Substitutions in a minibinder against a HicB-like antitoxin

The target is a HicB-like antitoxin domain-containing protein from Rhodospirillales.

Target sequence: MQKTFPVVIETDEAGGYSAFFPDLPGCAGAGDTVEECYSDATQALVMHLAGMLEDGDPIPDATRLADVVVDDDVQVADLLLVTATVPGRKTRINTTLDSALLAAIDGVTTNRSAFLEDAALAELKRRNSAP

Starting binder sequence: DEEEEAERTLEFYFMQMQFKVEEFAEEIEEAKEAEDEEEVEKIAEKFIRTMLKILKNMARFIRKFIEEEEEEE

Structure prediction before any mutation:
């Protein structure tokens, strides 16, 4: 899966940079330059999201960059978006489908879950492309 | 609950710091095997700066958590 969150990159009198995510307490980065800090924060975001998924924690909605509020005691160097790609985690669901449809699906696949997932992805893609 | 969320947040800070320790250990070992004393010093100094930045962020979180609980009383 792919997720994007705002990151606050800050500095202080000691020099160098740190990063924190308003939506993800405990996700932090550091670096001697803004670029290094951003790269470190990106790695931190991947690890943080992977840990949340592994433990079954809900992933919060991202705050819009324009809506981020930073306390006055923070020396903001940059306010940026970070995108992380984390391998998707499968979730068990319970649903009811027409029995004739299920039989037809089972007739063309040995993996019902994969078939349904592919079909859902295709339909989502079609809706995003609809005129 | 708020205490459980705070513990989870601290666990994430700890995981971040543990990862940095592991990276530091690998980099130091490689620099020592290469007998590059200047690189060893640079790696150690950078590790300290990195850990101090993460610790500062964690301390700010803890301070805010304590302040919020006091205000809600």
């Amino acid at each position: 899966m792919q997720k994007t969150f705002p990151v606050v990159i800050e500095t202080d009198e000691a020099g160098g940079y740190s990063a924190f995510f308003p939506d993800l307490p405990g996700c932090a980065g550091a670096g001697d330059t803004v670029e290094e800090c951003y790269s470190d924060a990106t790695q931190a975001l991947v690890m943080h999201l992977a840990g949340m998924l592994e433990d079954g924690d809900p992933i919060p909605d991202a705050t819009r960059l324009a809506d981020v509020v930073v306390d006055d005691d923070v020396q903001v160097a940059d306010l940026l978006l970070v995108t992380a790609t984390v391998p998707g985690r499968k979730t068990r669901i319970n649903t009811t489908l027409d029995s004739a449809l299920l039989a037809a699906i089972d007739g063309v696949t040995t993996n019902r879950s994969a078939f349904l997932e592919d079909a859902a992805l295709a339909e989502l893609k079609r809706r995003n492309s609809a005129p | 609950d708020e205490e459980e969320e705070a513990e989870r947040t601290l666990e994430f800070y700890f995981m971040q710091m543990q990862f940095k320790v592991e990276e530091f250990a690998e980099e130091i070992e490689e620099a020592k095997e290469a007998e590059d004393e200047e690189e060893v010093e640079k790696i150690a100094e950078k590790f300290i700066r990195t850990m101090l930045k993460i610790l500062k962020n964690m301390a700010r979180f803890i301070r805010k958590f304590i302040e919020e609980e006091e205000e809600e009383e």

All structures and binding outcomes here are computed predictions, and none has been measured in an experiment.

What happens when the starting binder takes F12L, F19M and K46R?

Prediction: The mutant ranks far worse and is dropped. On the binder's first helix, F12 lies against target G26, H48 and M52, and leucine fails to reach M52. M19 keeps target M47 but loses Q43. On the second helix, R46 only grazes target D32, where lysine forms salt bridges with D32 and E36. Binder R8 also leaves target D55, so the damage is hard to assign.

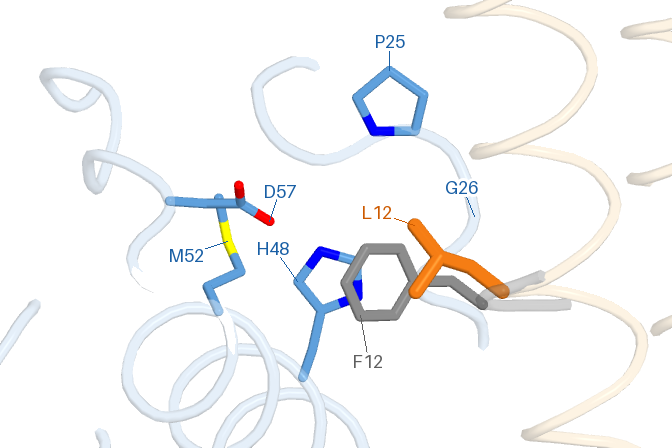
F12L near target G26, H48 and M52, with the old side chain gray, the new one orange and target residues blue. Here and below, any dashes link polar atoms that lie close in one sampled model; the text goes by what most predictions agree on, which may be fewer bonds.

How does the binder respond to F19L, E23W and F61Y?

Prediction: The set is predicted to be harmless, but it brings no gain and is not kept. L19 touches target M47 without reaching Q43. W23 finds no lasting partner, giving up glutamate's faint contact with target Q43, while Y61 newly meets target P25. Either these changes matter little or they offset one another.

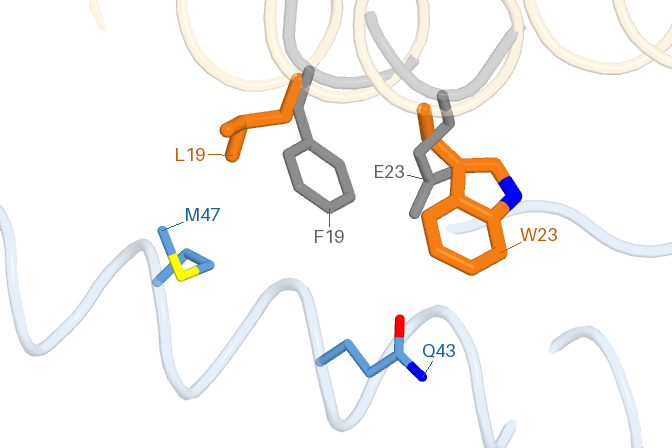
F19L and E23W with target Q43 and M47.

What follows from R8N, Y13M and K56R?

Prediction: This mutant comes out far behind and is discarded. In the working design, binder R8 pairs with target D55 and D57, Y13 rests against target G26, and K56 pairs with target D12. The mutant cannot be placed reliably on the target, so its contacts offer no explanation.

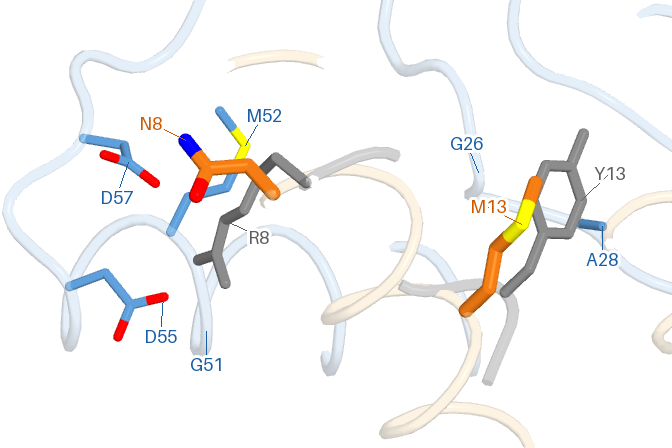
R8N and Y13M near target G26, D55 and D57.

Where do R8K, F12G and F19M leave the binder?

Prediction: Predicted affinity decreases, and the working design stands. K8 keeps the salt bridge to target D57 but lets go of D55. Glycine at binder position 12 has no side chain to cover target H48 and M52, and M19 again misses target Q43. Uncovering the patch beneath the phenylalanine is a plausible cost.

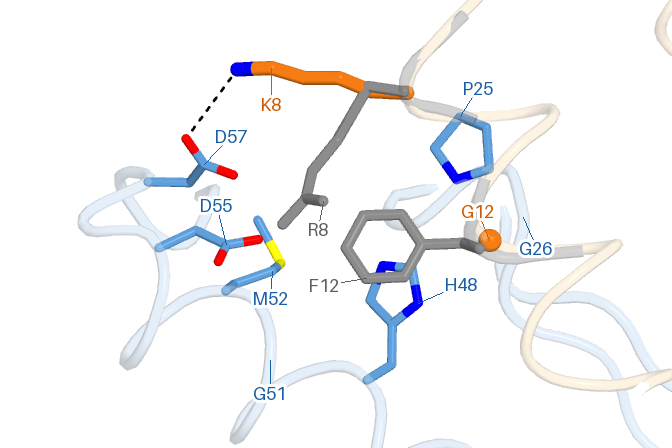
F12G and R8K near target H48, M52, D55 and D57.

What about F12G together with I54L?

Prediction: The pair is predicted to be very harmful and is set aside. G12 only brushes target G26, and binder R8 loses target D55. There are gains: L54 reaches target A28, which isoleucine does not, binder Y13 also meets A28, and binder N57 hydrogen-bonds to target S18. These apparently cannot make up for the missing ring.

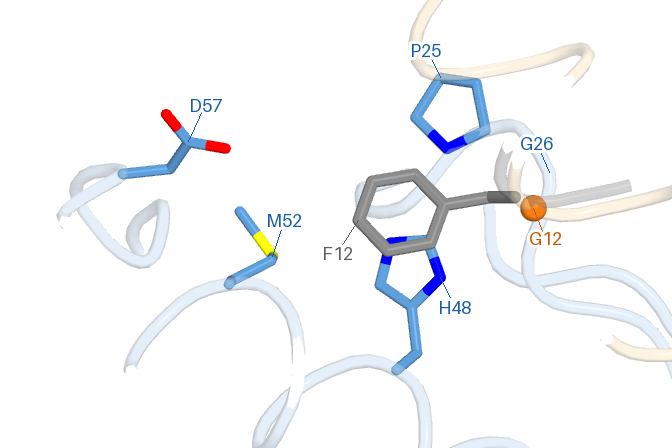
F12G near target G26, H48 and M52.

How do R8V, F19M and R49Q fare?

Prediction: They come out behind, so none is retained. V8 gives up the salt bridges to target D55 and D57, Q49 gives up the one to target D32, and M19 loses target Q43, though binder F61 gains target P25. Removing positive charges that face an acidic surface may account for the decline.

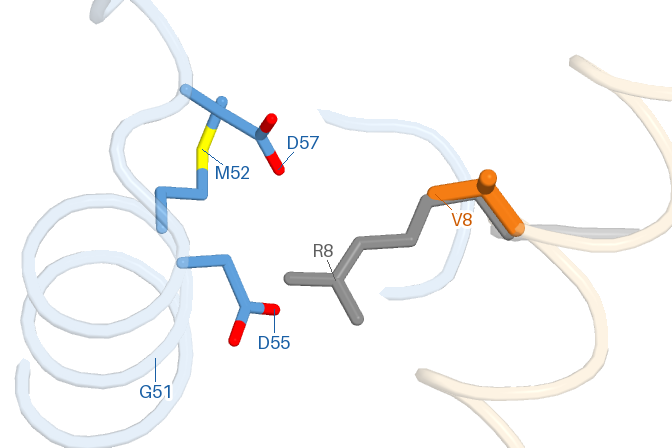
R8V near target D55 and D57.

What is the effect of F12L with Q16T?

Prediction: Predicted affinity decreases sharply, and the mutant is rejected. T16 hydrogen-bonds to the backbone of target G26, replacing glutamine's glancing contacts, and binder K64 gains a salt bridge to target D73. However, L12 again falls short of target M52, and binder R8 again leaves target D55. Keeping a hydrophobic residue at position 12 does not seem to be enough.

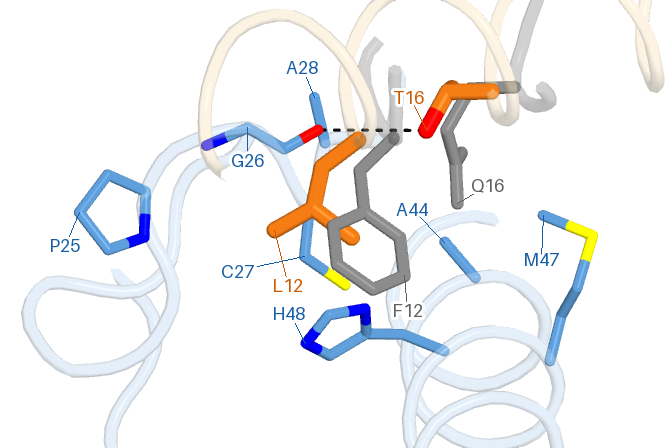
F12L and Q16T near target G26, A28 and H48.

What do T50N, F61L and K64S do on the binder's second helix?

Prediction: The mutant ranks worse and goes no further. N50 sits closer to target A30 than threonine does, L61 skims target P25, and binder I54 gains target A28 and G29. S64, short and uncharged, loses lysine's salt bridge to target D71, which may outweigh the extra packing.

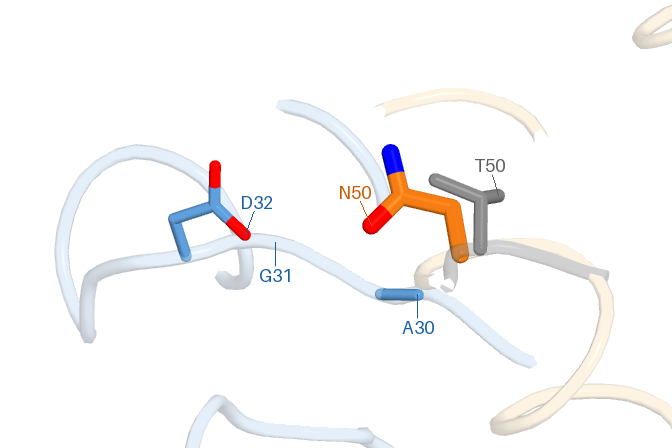
T50N with target A30, G31 and D32.

How does the pair R49H and K64V compare?

Prediction: It is predicted to be harmful, leaving the starting binder as the working design. The salt bridges from binder R49 to target D32 and from binder K64 to target D71 both disappear, with nothing in their place. Histidine is shorter than arginine and mostly neutral, and valine is nonpolar, so neither is well suited to an aspartate partner.

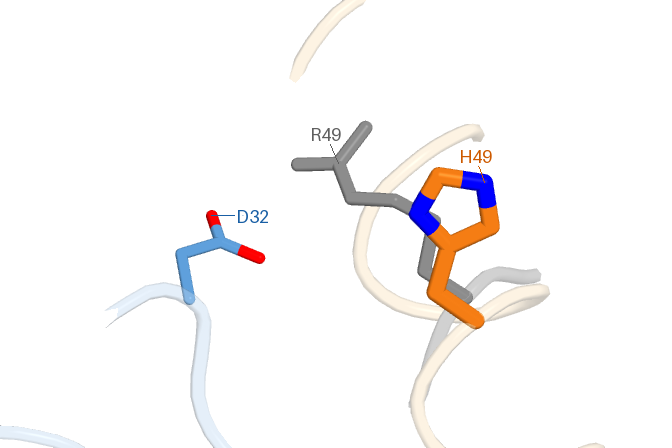
R49H with target D32.

What comes of M15F and Q16L?

Prediction: This mutant comes out ahead and becomes the working design. F15 lightly touches target M47, which the binder's methionine does not engage. L16 settles against A28 on a target strand, where glutamine only grazes G26, A28 and A44. A nonpolar side chain probably suits the alanine's methyl group, although the two substitutions cannot be credited separately.

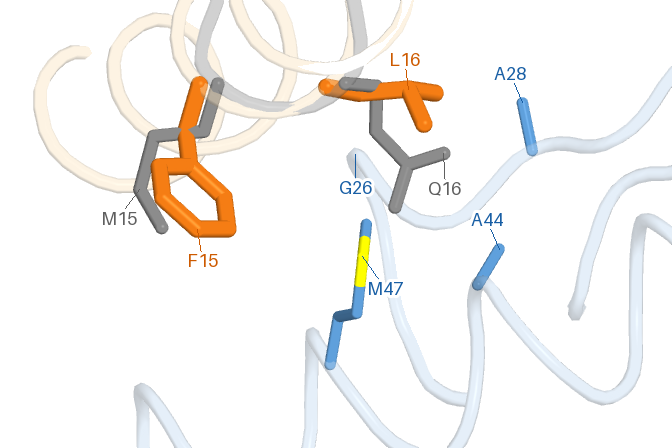
Q16L and M15F with target G26, A28, A44 and M47.

With F15 and L16 in place, what do K20H, I54L and N57H do?

Prediction: Predicted affinity increases, and all three join the working design. H20 loses lysine's salt bridge to target D40, but L54 reaches target A28. H57 turns asparagine's faint contacts into packing against target E10, S18 and F20, with a hydrogen bond to S18. Binder K56 also gains a salt bridge to target E10 and a hydrogen bond to S18. Histidine's flat, polar ring plausibly fits this partly polar strand surface, though the gain belongs to the set.

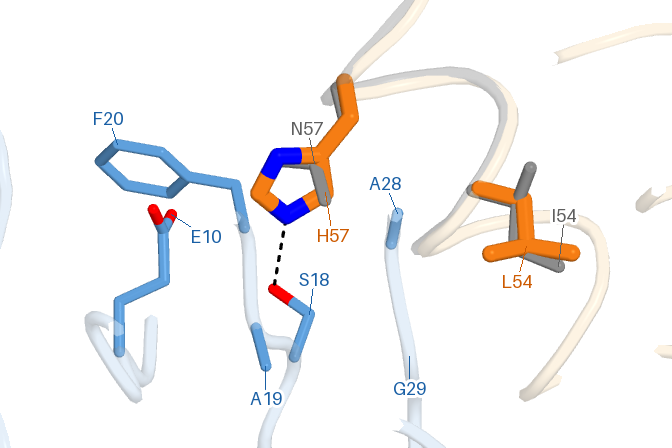
N57H and I54L near target E10, S18, F20 and A28.

What happens with L54M and R60I?

Prediction: The mutant ranks far worse and is not kept. M54 extends from target A28 to G29 and A30, while I60 loses arginine's salt bridge to target E10. Binder H57 trades target E10 for A28, and binder K56 loses its hydrogen bond to target S18. The wider reach of methionine seems a poor exchange for this polar network.

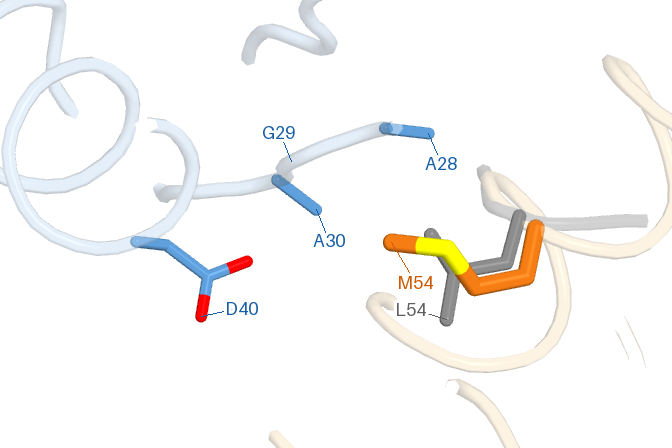
L54M near target A28, G29 and A30.

How do R8K, I62L and E72Q affect the working design?

Prediction: They come out about level and are not adopted. K8 pairs with target D57 but no longer with D55. Binder positions 62 and 72 make no sustained contact with the target before or after. This suggests that lysine can serve at position 8 and that the D55 contact is dispensable here.

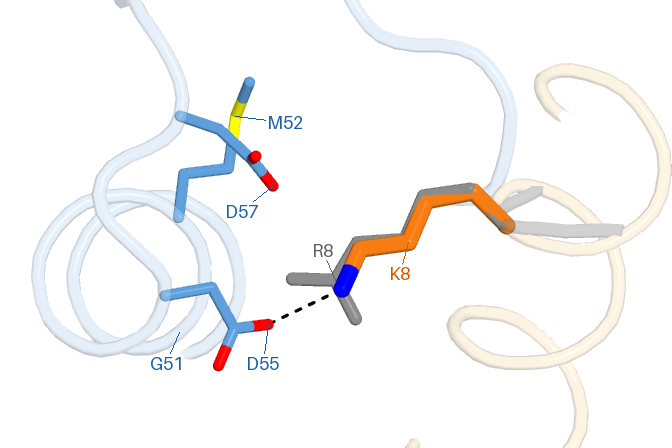
R8K near target D55 and D57.

And if R8K comes with F12V and Y13L?

Prediction: Predicted affinity decreases steeply, so the working design stays. V12 misses target M52, K8 only brushes target D57, and L13 keeps tyrosine's contact with target G26. Binder L16 gains target C27 and A44, and binder H20 hydrogen-bonds to target D40, but binder L54 and H57 lose target A28 and E10, respectively. Since R8K is tolerated in the previous mutant, suspicion falls on the loss of the aromatic rings.

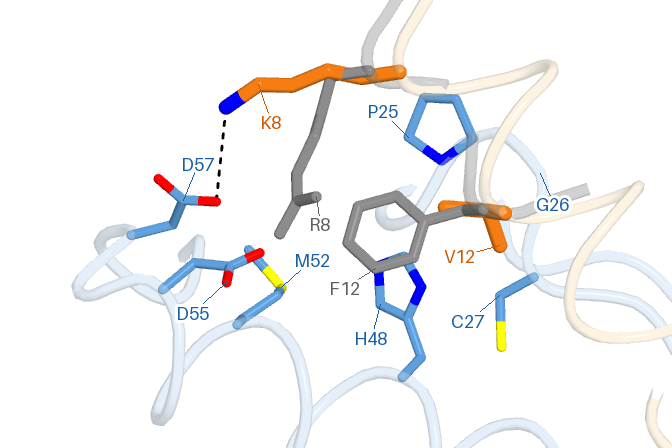
F12V and R8K near target H48, M52, D55 and D57.

What results from L16Q and F19M?

Prediction: The pair comes out behind and is dropped. The restored Q16 still touches target A28 and hydrogen-bonds to its backbone, and binder H57 also meets A28. M19, however, loses both target Q43 and M47. The result fits a preference for leucine at 16, phenylalanine at 19, or both.

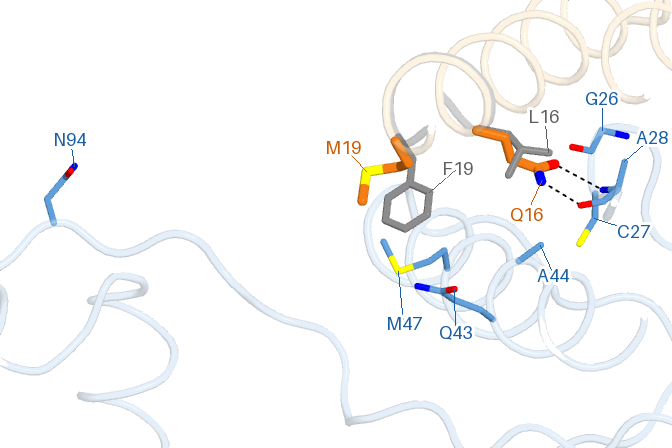
L16Q and F19M near target A28, Q43 and M47.

How does the binder fare with K46Q and H57T?

Prediction: It ranks worse, and neither substitution is carried forward. Neutral Q46 cannot keep the salt bridges to target D32 and E36. The smaller T57 only skims target S18, F20 and A28, and binder K56 loses its bonds to target E10 and S18, although binder L54 gains target G29. Histidine may help hold its neighbor in position.

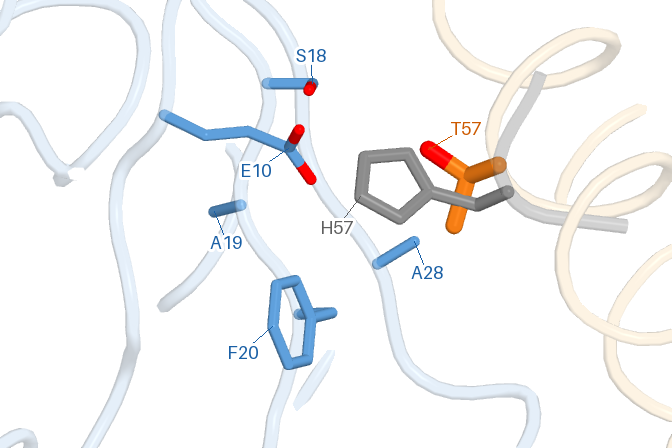
H57T near target E10, S18 and F20.

What is the outcome of F19I, R49L and L54I?

Prediction: The set is predicted to be harmful and is discarded. I19 keeps target M47 but loses Q43. Target D32 loses its salt bridges to binder positions 49 and 46, while binder F61 gains target P25. I54 no longer reaches target A28, perhaps because isoleucine branches closer to the backbone than leucine does.

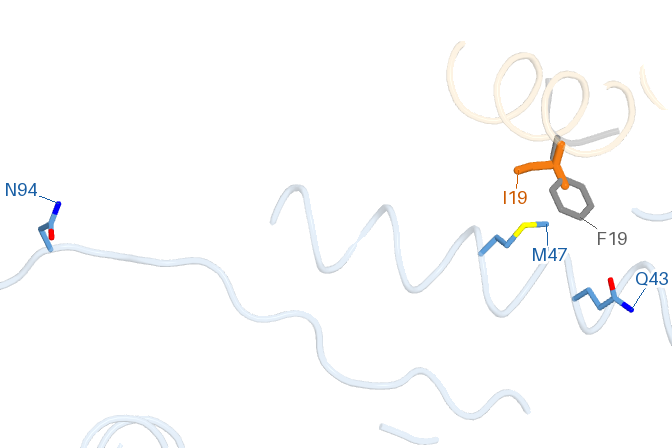
F19I near target Q43 and M47.

What do F12L and K53A do together?

Prediction: The mutant comes out far behind, and the working design is unchanged. L12 retains only target G26. Binder K53 normally lies along target G16, Y17, S18 and A30, hydrogen-bonds to the backbone of G15 and forms a salt bridge with D12, and alanine leaves only faint contacts. Binder K46 loses its salt bridges, and binder H57 trades target E10 for A28. Because F12L appears in other poorly ranked mutants, the share due to K53A is uncertain.

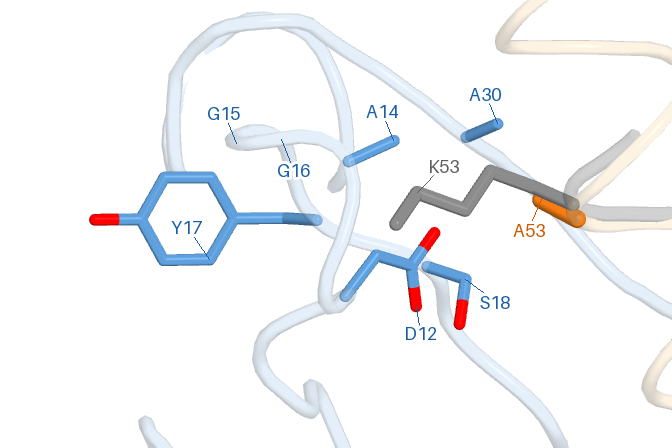
K53A near target D12, G15, Y17, S18 and A30.

The best design overall carries M15F, Q16L, K20H, I54L and N57H. It ranks better than the starting binder, and its interface is predicted with confidence.

Final binder sequence: DEEEEAERTLEFYFFLMQFHVEEFAEEIEEAKEAEDEEEVEKIAEKFIRTMLKLLKHMARFIRKFIEEEEEEE

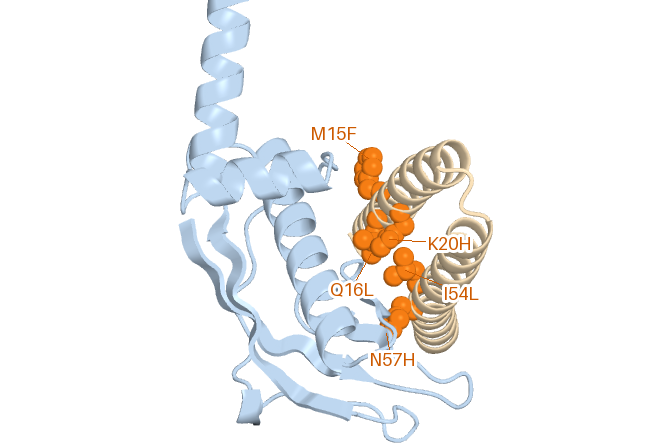
The final complex, with the target pale blue, the binder pale orange and side chains that differ from the start as orange spheres.

The predictions favor a binder with nonpolar packing flanked by positive charges. On the first helix, the clearest preference is for phenylalanine at 12, covering target G26, H48 and M52: every mutant with leucine, valine or glycine there ranks worse, usually by far. Binder F19 spans target Q43 and M47, with leucine tolerated in one combination, and T9 and Y13 rest on the target loop at P25 and G26. Leucines at binder positions 16 and 54 are favored against target A28, as is histidine at 57 against target E10, S18 and F20.

For the target's acidic residues, the predictions favor long, basic binder side chains: arginine or lysine at 8 for D57, K46 for D32 and E36, R49 for D32, K53 for D12, K56 and R60 for E10, and K64 for D71. Charge alone is no guarantee, since arginine at 46 fails to keep lysine's salt bridges, and the bridge from binder K20 to target D40 appears expendable. The changes to avoid are shrinking binder positions 12, 53 or 57 and removing the charges at 8, 46, 49, 60 or 64. As every mutant combines substitutions, these preferences are inferred from patterns rather than established for single residues.